Interface mutations in a minibinder against a GIY-YIG domain-containing protein

The starting design was a 75-residue minibinder modelled against a GIY-YIG domain-containing protein from Bacteroidota, possibly a single domain of it. It laid a short strand alongside a target strand, with loops and a helix covering the neighbouring surface. All structures and binding outcomes here came from computation, not experiment.

Target sequence: MDEFVVYILYPKKFSKNYTGFTSNLVARFNSHNLLETKGYTLKFRPWKVIHVEFFDSKSKAMKSEKHLKTSIGRDFIQKLITNR

Starting binder sequence: QEEREREERMHEAMDKAMEVLGDKSLSMEEKRARLRALKKEYGIRLRGPFTYNVPFVDFNSEELEAFLAFPFEDQ

Predicted structure:
């Protein structure tokens, strides 16, 4: 069984977010939060995971990540951030 | 029908897993043991997409790893 996670990150100190997918979210999260020396996510550390989607198919994970990066997906993400 | 019930059980199991991982009185060894027991009790097996909104909690690396592994098969 292939294991894939689509994830959304939200920083503690900024009004930003990041969406990605990976087969190893712990390693990827540590890369974003600690280990990377360049890139968008370095600028807004520290990050929290606020949303996960688990898949047993890479193609389904990629479709979901693409949907989350549309205008409908961005509205969903904003609601995750503001609603409680 | 059966799919809806499985999704509801998975959400209940994930909520309980979050409670275990957030329990300050438990060691990480105890947390892992309880998560294994929850997996067995609920028959955890990912059978298609499963979505979960993560509350704002401060998990350390071990807790996050255990959380993300929870809906997948035992190793």
């Amino acid at each position: 069984m292939d294991e894939f996670v689509v994830y959304i990150l939200y920083p503690k100190k900024f009004s930003k977010n990041y969406t990605g997918f990976t087969s190893n979210l712990v390693a990827r999260f540590n890369s974003h939060n600690l280990l990377e020396t360049k890139g968008y996510t370095l600028k807004f550390r520290p990050w929290k995971v606020i949303h996960v989607e688990f898949f047993d198919s890479k193609s389904k994970a990629m479709k979901s990540e693409k949907h989350l990066k549309t205008s409908i997906g961005r509205d969903f993400i904003q609601k995750l951030i503001t609603n409680r | 029908q059966e799919e809806r019930e499985r999704e509801e059980r998975m959400h209940e199991a994930m909520d309980k897993a979050m409670e275990v991982l957030g329990d300050k009185s438990l060691s990480m060894e105890e947390k892992r043991a309880r998560l294994r027991a929850l997996k067995k009790e609920y028959g955890i097996r990912l059978r298609g997409p499963f979505t979960y909104n993560v509350p704002f909690v401060d998990f350390n690396s071990e807790e996050l790893e255990a959380f993300l592994a929870f809906p997948f098969e035992d190793q």

Binder F50, Y52 and V54 formed backbone hydrogen bonds with target F54, V52 and I50, respectively. The binder's third helix rested on target L25, V26, F29, V49, V52 and F54, and binder D58 paired with target K12 and K48. Each trial mutated the running best, initially this design, and was compared with it.

Trial 1 tested L46->S, at a binder loop leucine that lay against target F54 and F55. The mutation was predicted to spare affinity. Serine only grazed target M1 and E3, suggesting that the leucine's packing was dispensable. The running best did not change.

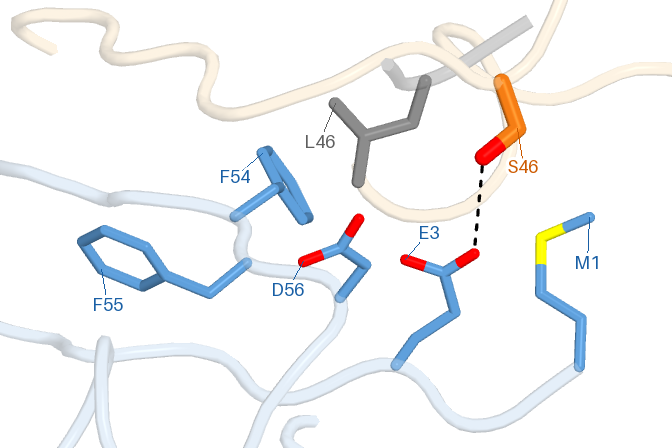
L46->S, with the old side chain in gray, the new one in orange, and target M1, E3, F54, F55 and D56 in blue. These views use one predicted model apiece and draw its polar contacts as dashes; some don't hold up in repeat predictions, and the text doesn't count them.

Trial 2 tested Y52->S + F72->W. Binder Y52 shared a backbone hydrogen bond with target V52, and the loop residue F72 touched target E3 and F54. The computed binding call was greatly weakened, and the pair was dropped. The variant could not be placed reliably, so no contacts explained the loss or singled out either mutation.

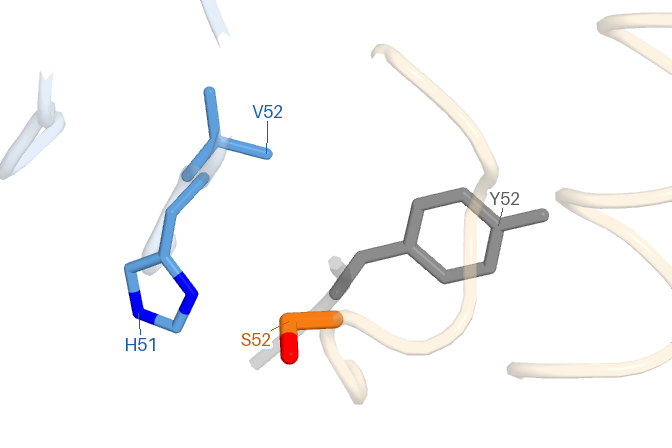
Y52->S near target H51 and V52, with the variant laid onto the earlier pose.

Trial 3 tested F67->L in the third helix, where phenylalanine touched target V52. With this mutation, predicted binding stayed put. Leucine found no consistent partner, and binder V54 lost contact with target H51, so neither contact appeared essential. F67 was retained.

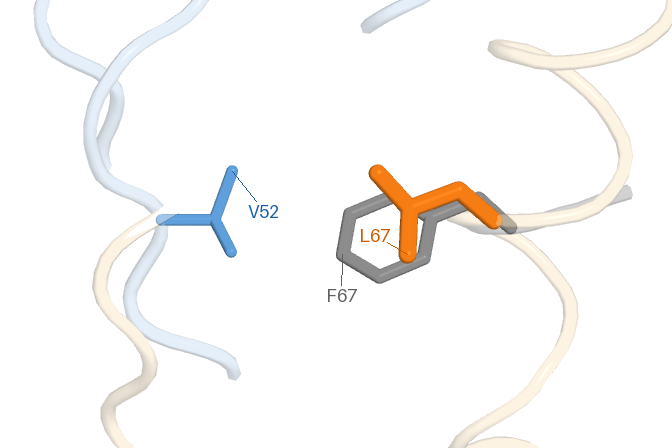
F67->L beside target V52.

Trial 4 tested N53->F + L64->P. In the binder strand, N53 hydrogen-bonded to target H51 and touched L80; in the third helix, L64 met target F29 and V49. The mutations compromised predicted affinity and were dropped. No dependable pose emerged. Phenylalanine cannot make asparagine's side-chain hydrogen bond and proline tends to disrupt helices, so either could have contributed.

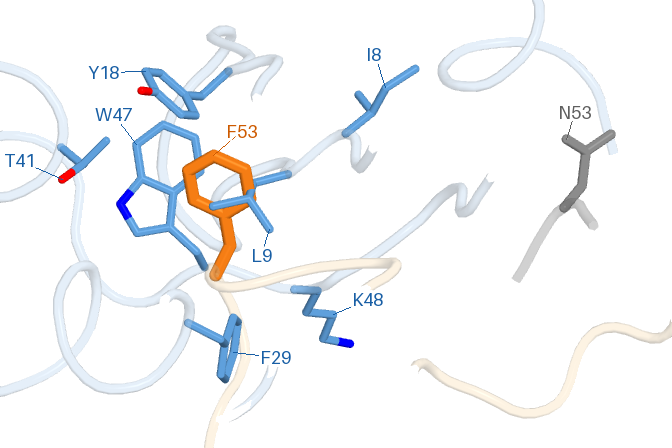
N53->F, with the variant laid onto the earlier pose and target residues including Y18, F29, W47 and K48.

Trial 5 tested G48->A + F72->L, both in binder loops. Glycine had only brushed target F54 and D56, while phenylalanine touched target E3 and F54. The computed call was essentially unchanged, and neither mutation was kept. Alanine met target F55 and D56, leucine held only target E3, and binder L46, V54 and F67 lost some packing. Gains and losses may have offset each other.

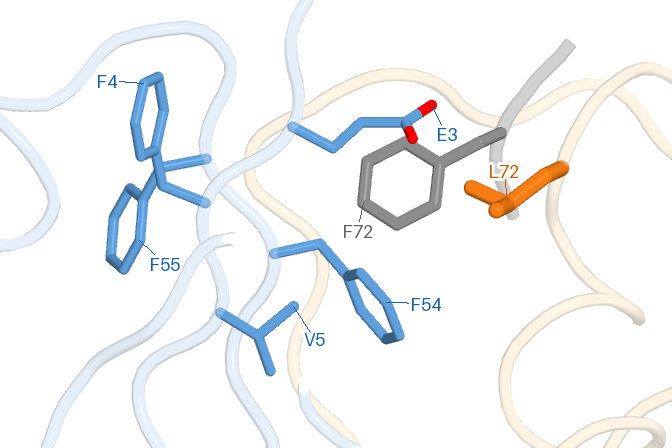
F72->L with target E3, F4, V5, F54 and F55.

Trial 6 tested Y52->F + F56->S. Binder Y52 was backbone-paired with target V52, and the loop residue F56 lay against target I50 and R84. Predicted binding held about level, leaving the running best in place. Binder F52 kept the backbone bond and added packing on target V52, while serine touched only target R84. Some other contacts lapsed, including the salt bridge from binder D58 to target K48. The tyrosine hydroxyl seemed unnecessary in this combination.

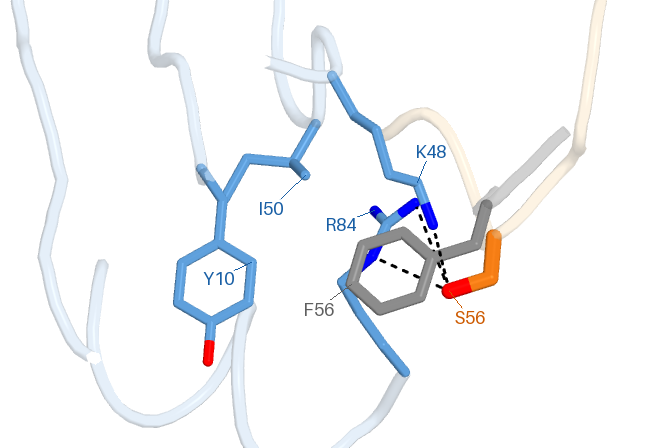
F56->S with target Y10, K48, I50 and R84.

Trial 7 tested P49->Y, at a loop proline resting on target F55. The mutation left predicted affinity about the same and was not kept. Tyrosine touched the same residue, and binder G48 gained a backbone hydrogen bond with target D56. The position apparently accepted either ring.

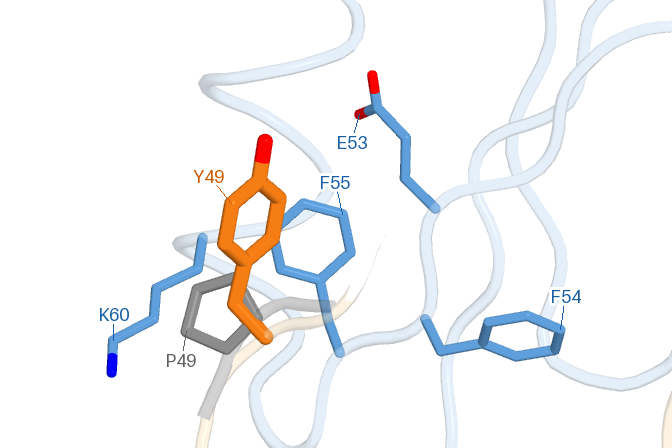
P49->Y with target E53, F54, F55 and K60.

Trial 8 tested V54->L + F72->R. Binder V54, just past the strand, touched target V49, I50 and H51, while binder F72 touched target E3 and F54. The computed call improved, and the variant became the running best. Leucine kept the backbone bond to target I50 and extended its packing to target V52. Arginine retained both neighbours and formed a salt bridge with target E3, although binder L46 left target F55. Fuller packing and charge pairing were both plausible causes and could not be separated.

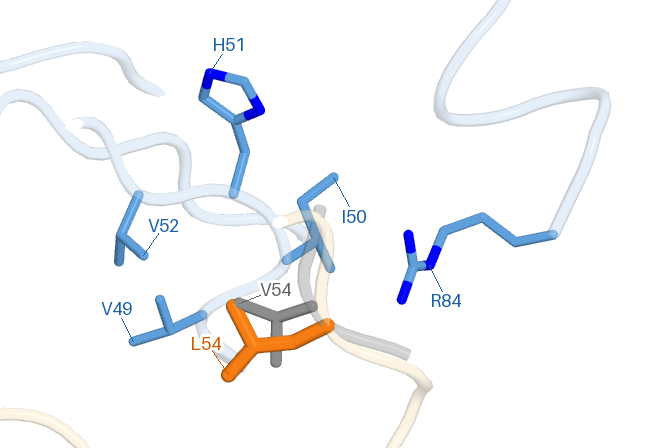
V54->L with target V49, I50, H51, V52 and R84.

Trial 9 tested L54->A, shortening the leucine that spanned target V49 through V52. Predicted binding went down, and leucine stayed. Alanine preserved only the backbone bond to target I50, suggesting that side-chain packing mattered here in addition to backbone pairing.

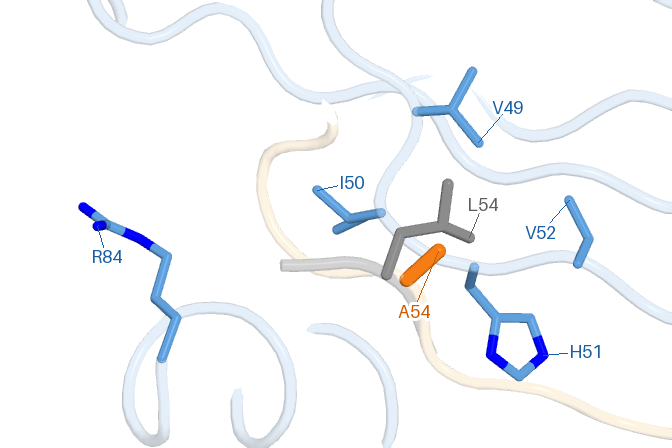
L54->A with target V49, I50, H51, V52 and R84.

Trial 10 tested T51->R, at a strand threonine lying against target E53. The mutation boosted predicted affinity and was carried forward. Arginine kept that contact and added a salt bridge to the glutamate, while binder F56 gained contact with target K48. Placing a long, positive side chain beside an acidic one probably accounted for the gain.

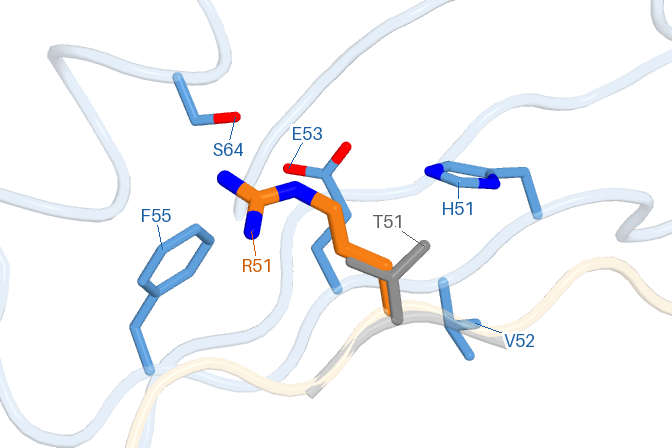
T51->R with target H51, V52, E53, F55 and S64.

Trial 11 tested F50->R, at a loop phenylalanine that met target F54 through both packing and a backbone hydrogen bond. The computed call was much weaker, and F50 was retained. Arginine kept the bond and added another to the same residue's backbone, but lost the packing. Binder L46 and P71 also left target F54, and binder P49 left target F55. A charged group may have been poorly suited to this nonpolar cluster.

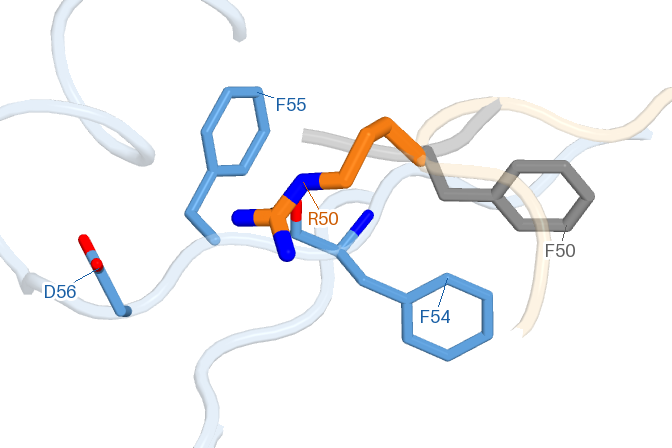
F50->R with target F54, F55 and D56.

Trial 12 tested G48->R, at the loop glycine that made only glancing contact with target F54. Predicted binding went up sharply, making this the running best. Arginine formed a salt bridge with target E3 and lay against target F54. Binder F56 gained target L80 and I81, and binder F67 gained target F54, while binder L46, P49 and F50 lost packing. Arginine probably suited the site by offering a charge for the glutamate and a hydrocarbon stem for the ring, though the wider rearrangement may also have helped.

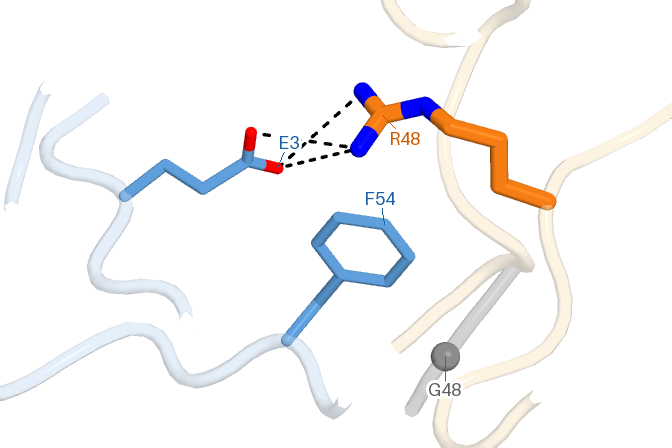
G48->R with target E3 and F54, the old binder laid onto the new pose.

Trial 13 tested E65->M, at a third-helix glutamate touching target V26. The mutation reduced predicted affinity and was dropped. Methionine still touched that valine. Binder R48 and P49 gained contacts around target F55, but binder F56 lost target L80, and binder F67 and R72 lost target F54. The local contact did not explain the decline, which may have reflected these distant shifts.

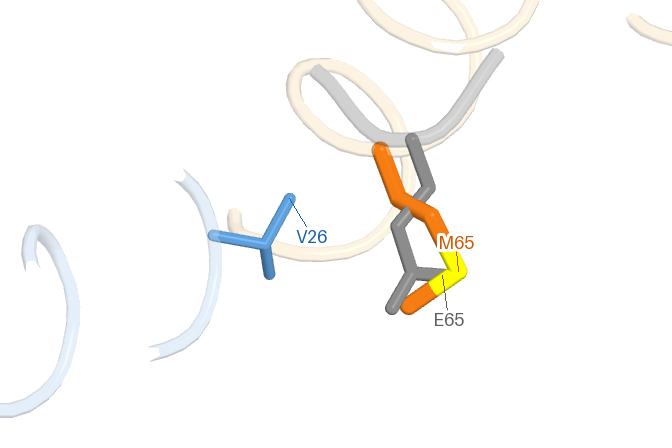
E65->M beside target V26.

Trial 14 tested L54->W, enlarging the side chain that covered target V49 through V52. The computed call fell far below that of the running best, so leucine stayed. Tryptophan kept the backbone bond and most of the packing but lost target H51, while binder Q75 gained a hydrogen bond to the backbone of target F54. These modest changes hardly explained so large a loss; the rigid ring system may have been too bulky.

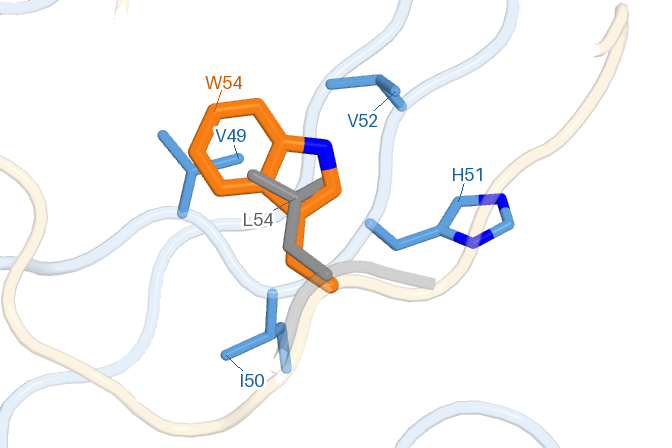
L54->W with target V49, I50, H51 and V52.

Trial 15 tested L64->V, at the helix leucine resting on target F29. Predicted binding dropped steeply, and the mutation was discarded. Valine touched target L25 and V26 instead. Binder F56 lost target L80 and I81, although binder F50 gained packing on target F54 and F55. Valine is shorter and less favorable in helices, and its failure to reach target F29 may have changed how the binder sat.

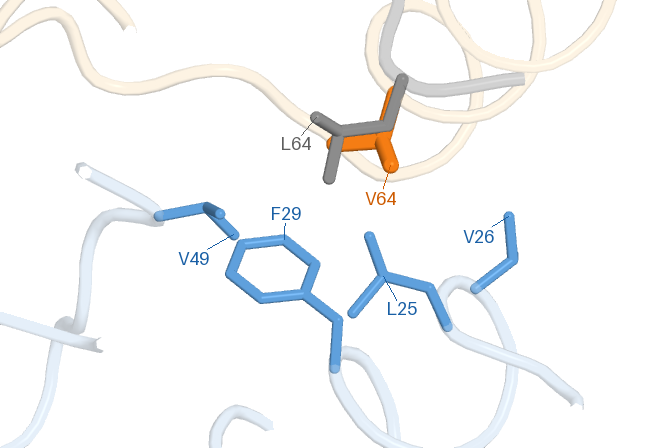
L64->V with target L25, V26, F29 and V49.

Trial 16 tested R48->P + R72->F. Each loop arginine had formed a salt bridge with target E3 and touched target F54. The mutations severely compromised predicted affinity, and both arginines were retained. Proline met target F55 and D56, and phenylalanine touched target E3 and F54. Binder L46, P49 and F50 regained packing, while binder Y52, F56 and F67 lost contacts. Removing the salt bridges was a likely cause, though proline could also have strained the loop.

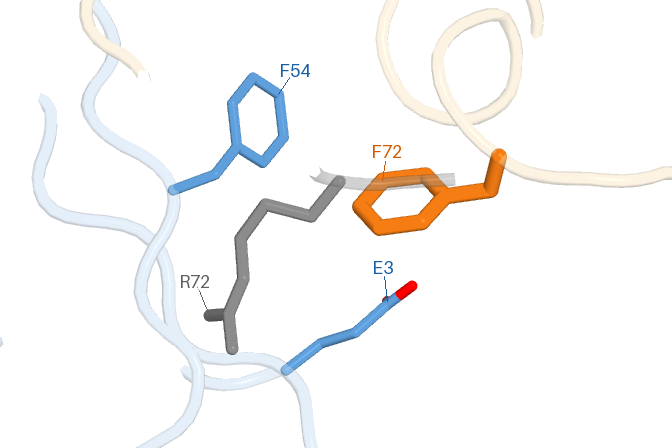
R72->F with target E3 and F54, the old binder laid onto the new pose.

Trial 17 tested Y52->N, at the strand tyrosine whose backbone now hydrogen-bonded to target H51 and V52. The computed call was greatly weakened, and tyrosine stayed. Asparagine kept only the bond to target V52; binder F56 also lost target L80, and binder D58 its salt bridge to target K48. Together with the earlier serine and phenylalanine variants, this suggested that an aromatic side chain helped hold the strand in position.

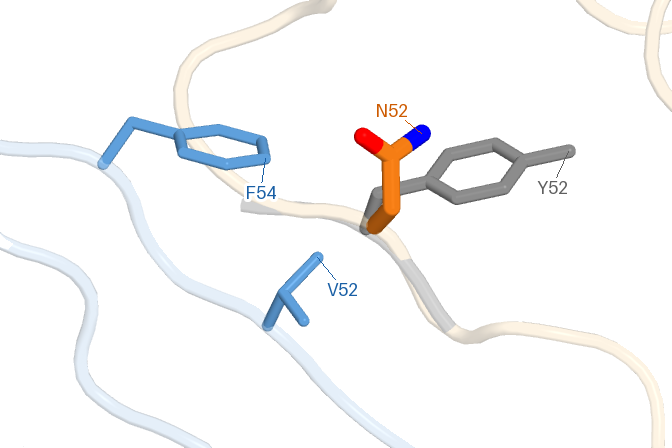
Y52->N with target V52 and F54.

Trial 18 tested L68->E, at a helix leucine lying against target L25 and F54. Predicted binding went far down, and the mutation was dropped. Glutamate touched the same residues, while binder F56 and F67 lost packing and binder L46, P49 and F50 gained some. The likely cost was holding a negative charge against a nonpolar surface.

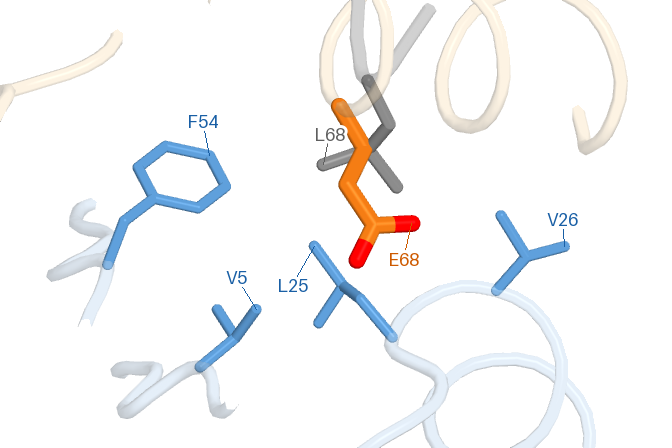
L68->E with target V5, L25, V26 and F54.

Trial 19 tested D58->Q + E65->F. The loop aspartate formed salt bridges with target K12 and K48, and the helix glutamate touched target V26. The mutations greatly reduced predicted affinity and were not kept. The variant's placement was too uncertain to read contacts from. Losing the lysine pairing could have mattered, but so could a nonpolar residue at binder position 65, as methionine had suggested.

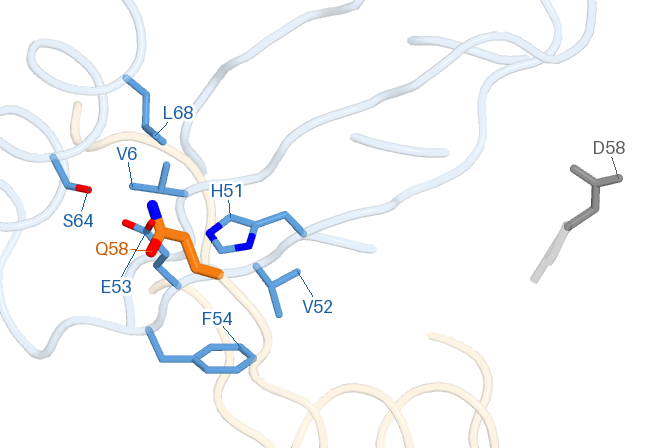
D58->Q, with the variant laid onto the earlier pose and target residues including H51, V52, E53 and F54.

The best design overall came from trial 12 and carried G48->R + T51->R + V54->L + F72->R. Its predicted binding was far better than that of the starting design, and its interface was modelled with confidence.

Final binder sequence: QEEREREERMHEAMDKAMEVLGDKSLSMEEKRARLRALKKEYGIRLRRPFRYNLPFVDFNSEELEAFLAFPREDQ

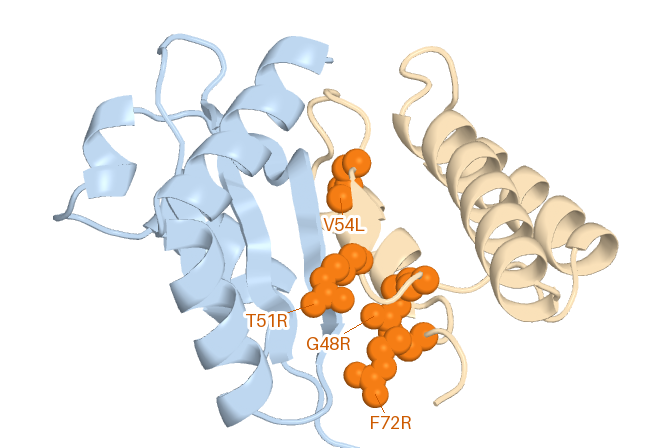
The final complex, with the target in pale blue, the binder in pale orange and the side chains that differ from the start as orange spheres.

The predictions favored a binder that paired its backbone with target I50, V52 and F54 and supported that pairing with well-sized side chains. On the binder, this meant phenylalanine over arginine at 50, an aromatic residue at 52, and leucine over alanine or tryptophan at 54. Helix leucines at 64 and 68 covered target F29, L25 and F54. Around this core, the predictions favored complementary charges: binder arginines at 48 and 51 for target E3 and E53, probably another at 72 for target E3, and probably aspartate at 58 for target K12 and K48. The last two positions were only changed alongside others.

Binder positions 46, 49, 56 and 67 tolerated the substitutions tried in the starting design. The predictions disfavored a charge at binder position 50 or 68, a small polar residue at 52, valine at 64 and methionine in place of glutamate at 65, as well as paired changes that left target E3 without a positive partner.